A nanobody against a Sphingomonas DUF4440 protein

The target, a DUF4440 domain-containing protein from Sphingomonas: MTPAESAIRTARLHWNAAISAGDVEGVVGPITRDCVLVPAGGEPLVGRPAIVRAWRRLLAEGGRFVREVERVEAGEGVAAEIGRWRSDAGLAGTYFAEWREGGEGWRCSRELYVQLEG

The starting nanobody: QVQLVESGGGLVQAGGSLRLSCAASGFTISKYATHWYRQAPGKEREWVAAISRTGDRTHYADSVKGRFTISRDNAKNTVYLQMNSLKPEDTAVYYCNVRKGILVSEDDDYWGQGTQVTVSS

Predicted complex (target, then binder):
């Protein structure tokens, strides 16, 4: 396991823990300012404010879900992640993510969700 | 074409009960999670309850747990909110919300126009 892959898997683990705890600051910290999130069933959320609003709504509703990393491929300061997700509402699917390395470590710059169940 | 219509609101004494209905037309409500929201005068709209698309999971705001029950009748394309032990602080316009997916913006949801609930002391 490369250092980049280890760092990204650790960041995802901490991110899942923040979601489980309902920790809004911990949930929105791992993304870049220009992050793009493509939810299943909705329009892309472009930029940090839109993504923060969607997370705040989910957490305020008591919603939880986890991401389980299957694969990470790292290049120079950029990495791709593929995994599976499931929610406590019975939804599930796959996701793709892009990570970028900065001065304070790796942050997620893109996430795309596909719903397969639920 | 797509509509959500809330009904069952009204004036009730504290301690009383009301059942709200959210009837969908133009789409199949059982394909989606459904939420209830409420907005009291001068306050931000707040989430109240959620039911999963199959009805196997429900979730409630702490302020209503044990008093409110969300349910669905897929044959009638309708979701309900049973409100018991009502308090004056439950006074609000109640909105039905159909969520098209996880982490979806509010702008992509279907919303009803609301039904007024007034709880007198």
């Amino acid at each position: 396991m490369t250092p980049a892959e280890s760092a990204i898997r650790t960041a995802r683990l901490h991110w899942n823990a923040a979601i489980s705890a309902g920790d809004v600051e911990g949930v929105v910290g791992p993304i870049t300012r220009d992050c793009v999130l493509v939810p299943a069933g909705g329009e892309p959320l472009v930029g940090r404010p839109a993504i923060v609003r969607a997370w705040r709504r989910l957490l305020a509703e008591g919603g939880r879900f986890v991401r389980e990393v299957e694969r990470v491929e790292a290049g120079e300061g950029v990495a791709a992640e593929i995994g599976r997700w499931r929610s406590d509402a019975g939804l599930a699917g796959t996701y793709f993510a892009e990570w970028r390395e900065g001065g304070e470590g790796w942050r997620c710059s893109r996430e795309l969700y596909v719903q397969l169940e639920g | 074409q797509v509509q959500l219509v809330e009904s069952g609101g009204g004036l009730v004494q504290a301690g009383g009960s009301l059942r709200l209905s959210c009837a969908a037309s133009g789409f199949t409500i059982s394909k989606y999670a459904t939420h209830w929201y409420r907005q009291a005068p001068g306050k931000e709209r707040e989430w109240v309850a959620a039911i999963s698309r199959t009805g196997d999971r429900t979730h409630y705001a702490d302020s209503v747990k044990g008093r409110f029950t969300i349910s669905r009748d897929n044959a009638k394309n309708t979701v309900y909110l049973q409100m018991n032990s009502l308090k004056p602080e439950d006074t609000a316009v109640y909105y039905c919300n159909v969520r098209k997916g996880i982490l979806v913006s509010e702008d992509d949801d279907y919303w009803g126009q609301g039904t007024q609930v007034t709880v007198s002391s």

Numbering runs sequentially along each chain, without an antibody scheme. The target site combines a hydrophobic patch (Leu37, Ala54, Trp55, Leu58, Phe65, Trp85), a helix bearing Arg57 and Glu61, and loops around Gly41 and Ala89. The binder's CDR3 covers the patch, while CDR1, CDR2 and the framework meet its surroundings. All structures and binding changes here are computed, and none is confirmed by measurement. Each candidate mutates the binder and is compared with the template, the best design so far.

For leucine 103 to isoleucine, the predicted binding verdict is unfavorable. The binder's Leu103 rests against target Leu37, Ala54, Trp55, Leu58 and Phe65, whereas the mutant cannot be placed reliably. Isoleucine is similarly hydrophobic but branches nearer the backbone, so shape probably matters here.

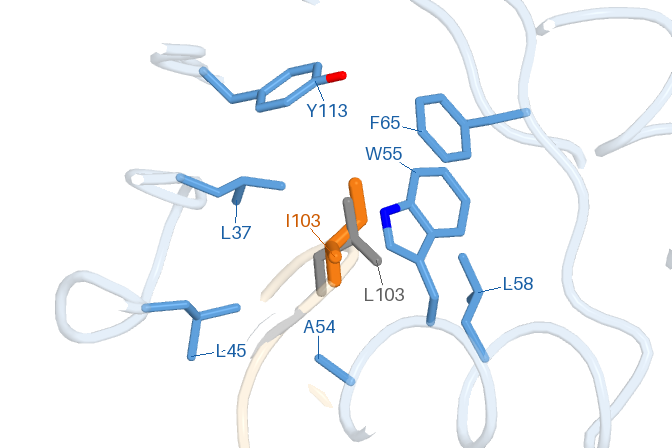
Leucine 103 to isoleucine near target Leu37, Trp55 and Phe65, with the old side chain gray, the new one orange and target residues blue. These views use one predicted model apiece and draw its polar contacts as dashes; some don't hold up in repeat predictions, and the text doesn't count them.

Asparagine 97 to tryptophan appears highly detrimental to predicted binding. The asparagine only grazes target Arg57, and the mutant has no trustworthy pose. A bulky indole at the base of CDR3 may crowd the interface or displace the loop.

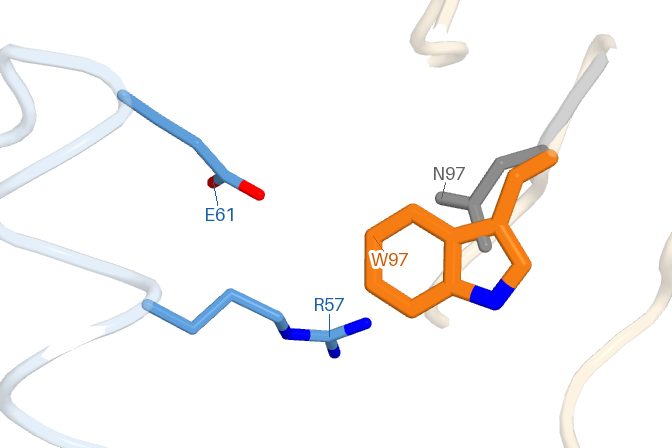
Asparagine 97 to tryptophan, overlaid on the earlier pose, with target Arg57 and Glu61.

With histidine 35 to tyrosine, predicted affinity declines from the template. The histidine in CDR1 lies against target Glu61, which the binder's Tyr37, Trp47 and Arg99 also contact. The mutant's placement is uncertain, but a longer ring may not fit this busy spot.

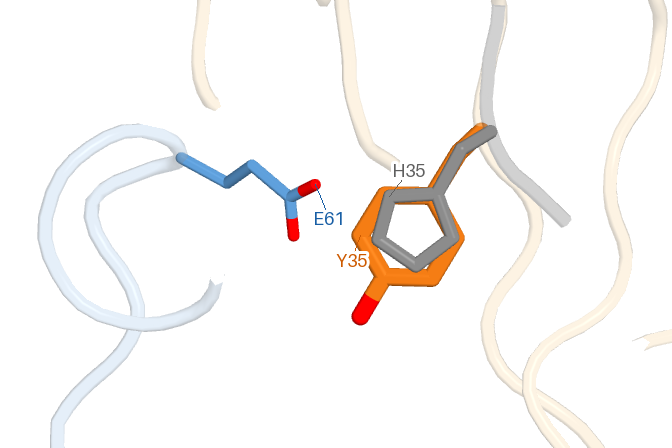
Histidine 35 to tyrosine beside target Glu61.

If the binder is mutated from leucine 103 to valine, it is expected to bind much less strongly. No dependable pose replaces leucine's packing. Valine branches early like isoleucine and is shorter, so it probably falls short of the hydrophobic patch.

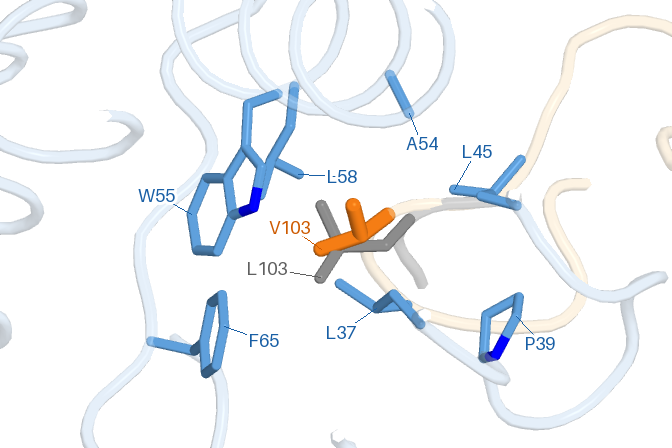
Leucine 103 to valine among target Leu37, Ala54, Trp55, Leu58 and Phe65.

The affinity computed for arginine 57 to serine roughly equals the template's. This binder arginine, in CDR2, leans on target Asp88 and hydrogen-bonds to its backbone, while serine scarcely reaches it. Those contacts seem to bring little net benefit, and the template keeps arginine.

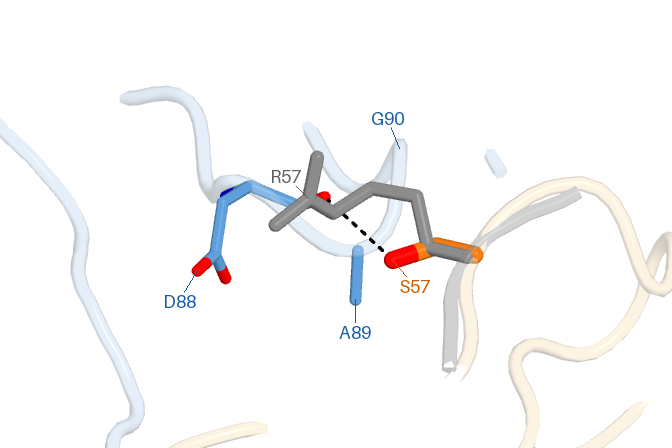
Binder arginine 57 to serine near target Asp88, Ala89 and Gly90.

Looking at aspartate 109 to serine, the predicted verdict is strongly unfavorable. The aspartate in CDR3 forms a salt bridge with target Arg57, and the mutant has no reliable pose. The binder's Arg99 sits close to that same arginine, so the negative charge may also offset their repulsion.

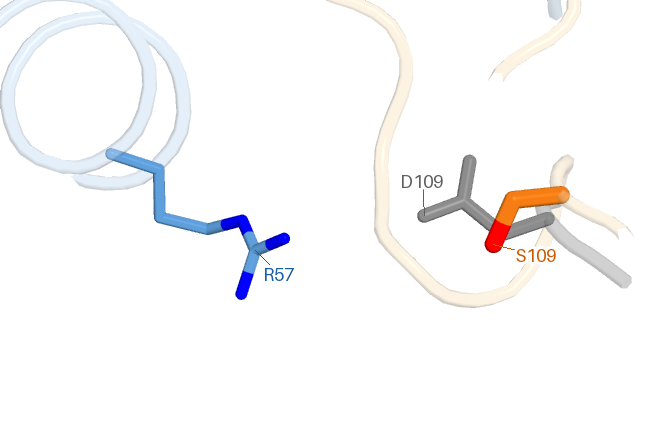
Aspartate 109 to serine beside target Arg57.

Serine 105 to asparagine appears detrimental to predicted binding. At this CDR3 position, both side chains only brush target Leu45 and Arg57. The contacts do not explain the decline.

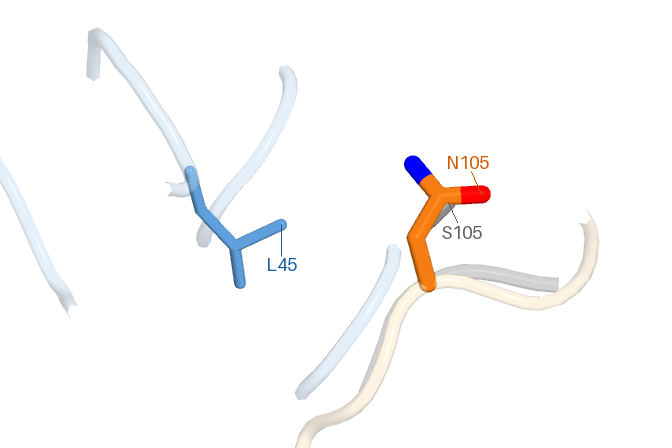
Serine 105 to asparagine near target Leu45.

With leucine 103 to methionine, computed affinity falls far below the template's. The mutant cannot be positioned with confidence. Methionine is hydrophobic but unbranched and flexible, and may fill the space between target Leu37, Trp55 and Phe65 less snugly than leucine's forked tip.

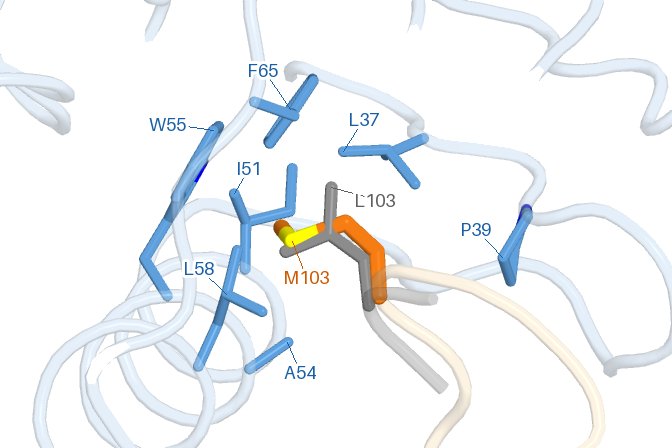
Leucine 103 to methionine among target Leu37, Trp55, Leu58 and Phe65.

If leucine 103 is changed to tryptophan, the binder is predicted to bind far less strongly. Again no credible pose emerges. The indole offers ample nonpolar surface, but is probably too large for the space leucine occupies.

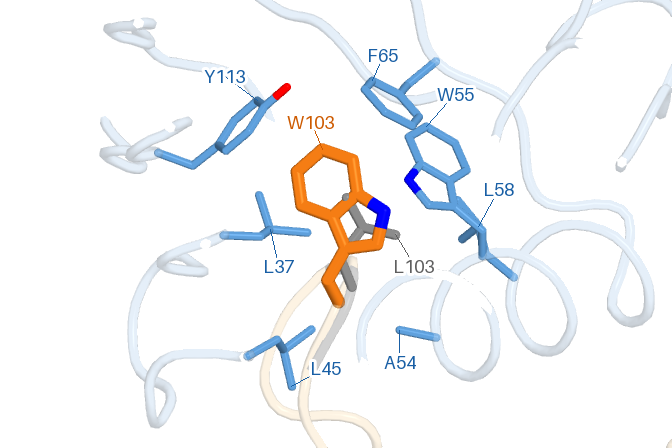
Leucine 103 to tryptophan with target Leu37, Trp55, Phe65 and Tyr113.

The affinity predicted for leucine 103 to aspartate trails the template's by a wide margin. The mutant's binding mode is unresolved. Aspartate resembles leucine in outline, but burying a carboxylate among the target's nonpolar side chains would mean shedding water with little compensation.

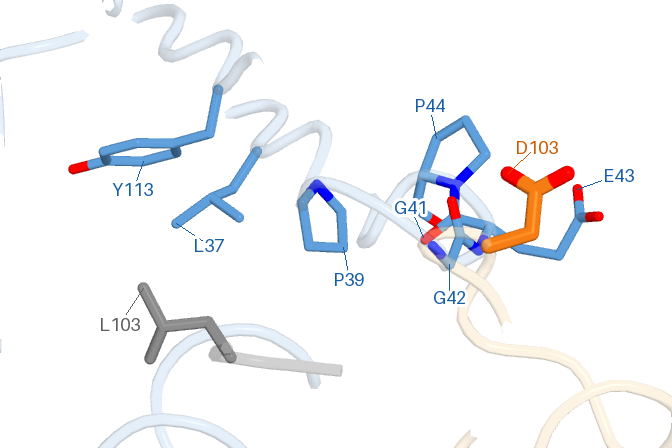
Leucine 103 to aspartate, overlaid on the earlier pose, with target Leu37, Pro39 and Tyr113.

For aspartate 109 to tyrosine, the computed verdict is strongly unfavorable. Tyrosine cannot make the salt bridge to target Arg57, and no convincing pose is found. Since small and large neutral replacements fare alike, the missing charge is the likeliest cause.

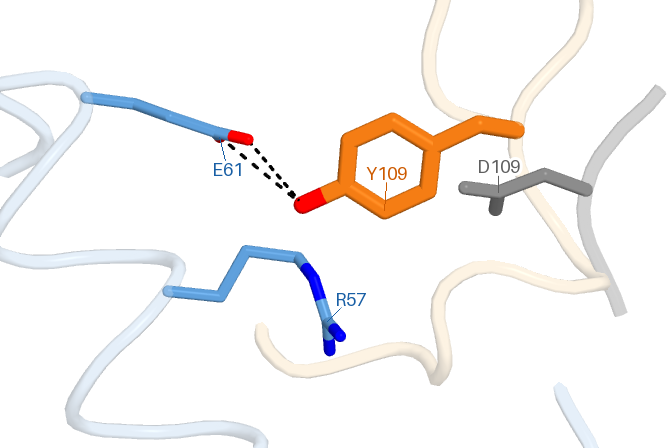
Aspartate 109 to tyrosine near target Arg57 and Glu61.

Arginine 57 to valine appears beneficial to predicted binding, and this candidate becomes the template. Like serine, valine gives up the hydrogen bond and hardly touches target Asp88, so contacts do not account for the gain. Its preference for extended backbone conformations might steady CDR2 in a way serine does not.

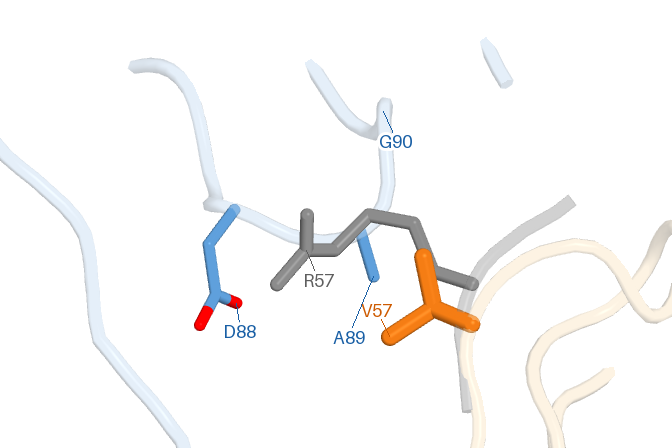
Binder arginine 57 to valine near target Asp88, Ala89 and Gly90.

With alanine 33 to valine, predicted affinity improves on the template, and the mutation is carried forward. The alanine in CDR1 has no persistent target contact. Valine reaches target Leu91, and the binder's Arg53 now settles against that leucine too. The added methyl groups plausibly close a small hydrophobic gap.

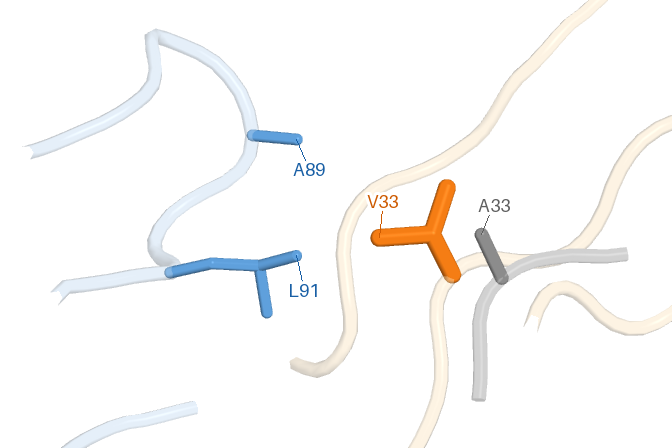
Alanine 33 to valine beside target Ala89 and Leu91.

If isoleucine 102 is changed to asparagine, the binder is expected to bind much less strongly. In CDR3, the isoleucine contacts target Leu58, Phe65 and Trp85. Asparagine keeps both aromatics, loses Leu58, touches Tyr113 and hydrogen-bonds to the backbone of target Ala40. New bonds also form elsewhere, including one from binder Tyr37 to target Arg57. These additions apparently cannot repay the cost of putting an amide in hydrophobic surroundings.

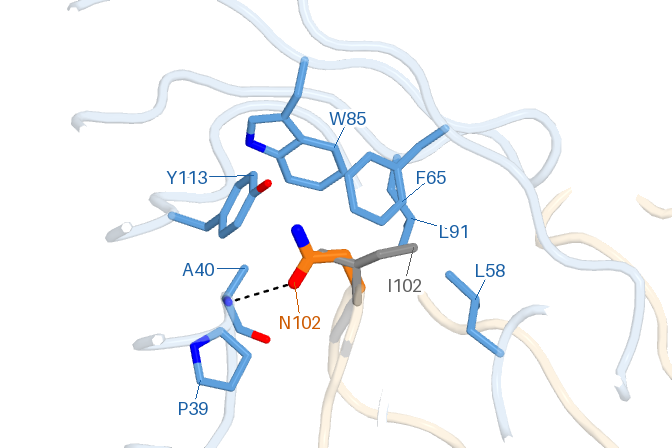
Isoleucine 102 to asparagine among target Ala40, Leu58, Phe65, Trp85 and Tyr113.

The affinity computed for serine 105 to arginine exceeds the template's, so the mutation is kept. Where serine merely skims the surface, arginine lies against target Glu43 and Leu45, and the binder's Arg53 gains a backbone hydrogen bond with target Ala89. Arginine probably supplies reach that serine and asparagine lack. Its charge may also suit the glutamate, although no salt bridge is seen.

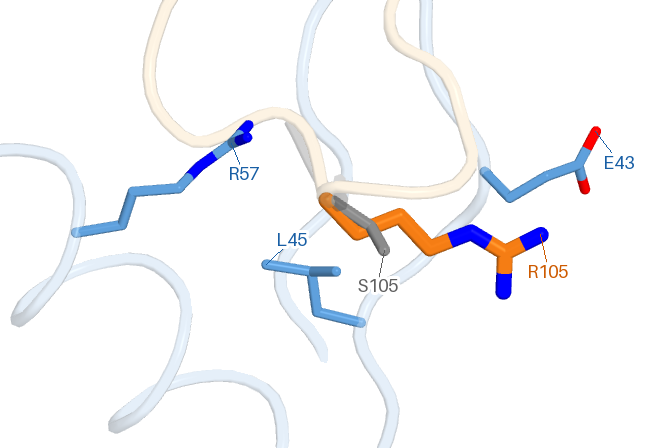
Serine 105 to arginine with target Glu43, Leu45 and Arg57.

Looking at glycine 101 to phenylalanine, the predicted verdict is strongly unfavorable. The glycine in CDR3 makes only glancing contact, while the ring presses on target Pro39, Ala40, Trp85 and Tyr113. Elsewhere, binder His35 loses target Glu61, and binder Arg53 trades its hydrogen bonds to target Ala89 and Gly90 for one to Gly118. Despite further new contacts, the ring seems to push the binder out of its better seating.

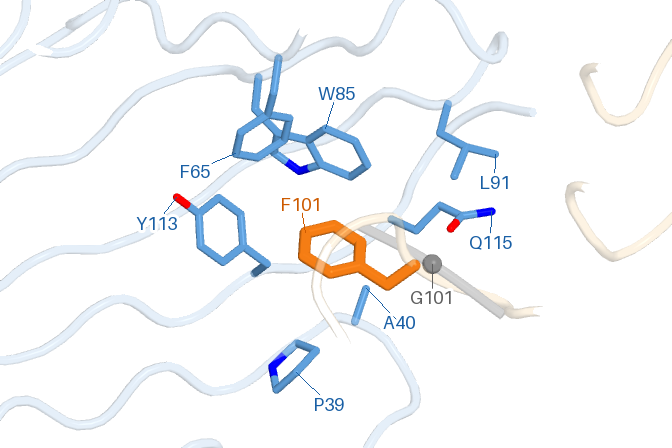
Glycine 101 to phenylalanine among target Pro39, Ala40, Trp85 and Tyr113.

Lysine 100 to leucine appears detrimental to predicted binding. The lysine in CDR3 rests on target Gly41 and hydrogen-bonds to its backbone. Leucine has no side-chain donor and only grazes target Ala40, Gly41 and Gln115, so losing that polar link probably explains the decline.

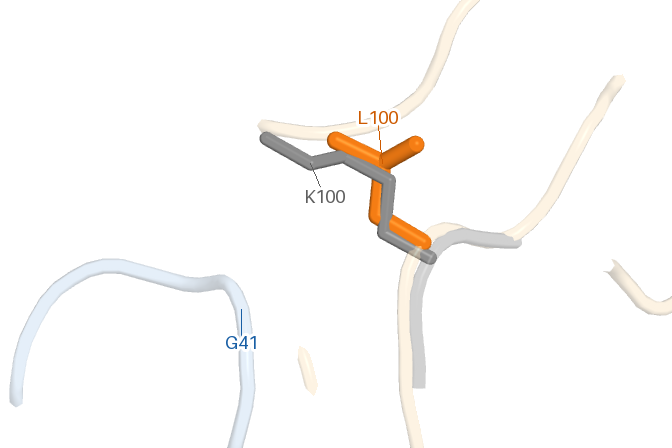
Lysine 100 to leucine beside target Gly41.

With threonine 54 to serine, predicted affinity stays about level with the template's. Neither residue at this CDR2 position keeps a steady contact with the target, consistent with the lost methyl group mattering little. Threonine is retained.

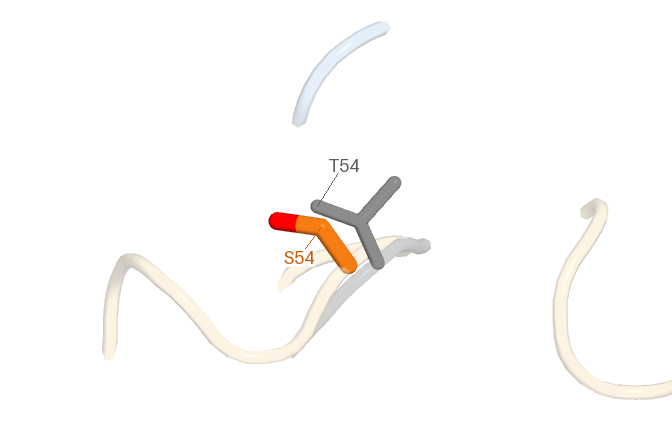
Threonine 54 to serine, with no target residue close enough to draw.

The best design combines alanine 33 to valine, arginine 57 to valine and serine 105 to arginine. Its interface is modelled with confidence, and it is predicted to bind far better than the starting nanobody.

Its sequence: QVQLVESGGGLVQAGGSLRLSCAASGFTISKYVTHWYRQAPGKEREWVAAISRTGDVTHYADSVKGRFTISRDNAKNTVYLQMNSLKPEDTAVYYCNVRKGILVREDDDYWGQGTQVTVSS

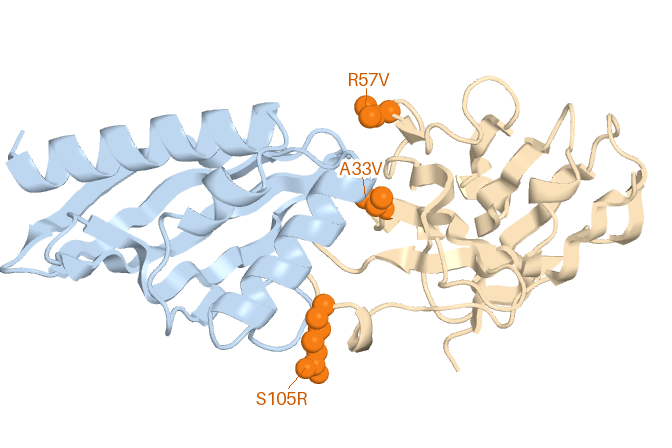
The final complex, with the target pale blue, the binder pale orange and the mutated side chains as orange spheres.

Against this target, the predictions favor a closely fitted hydrophobic CDR3 tip. Binder position 103 wants leucine against target Leu37, Ala54, Trp55, Leu58 and Phe65, and position 102 prefers isoleucine to a polar amide beside target Phe65 and Trp85, with a compact glycine at 101. Around that tip, they favor binder Asp109 paired with target Arg57, binder Lys100 bonded to the backbone of target Gly41, and binder His35 against target Glu61. At the edges, they favor valine at binder position 33 to meet target Leu91, a long arginine at 105 along target Glu43 and Leu45, and valine at 57, for reasons the contacts leave open.

The predictions argue against reshaping binder Leu103, neutralizing Asp109, or placing larger aromatic rings at 35, 97 or 101. They reward extra contact where it extends the existing fit, but not where it brings a polar group into the hydrophobic patch or shifts the binder's hold elsewhere.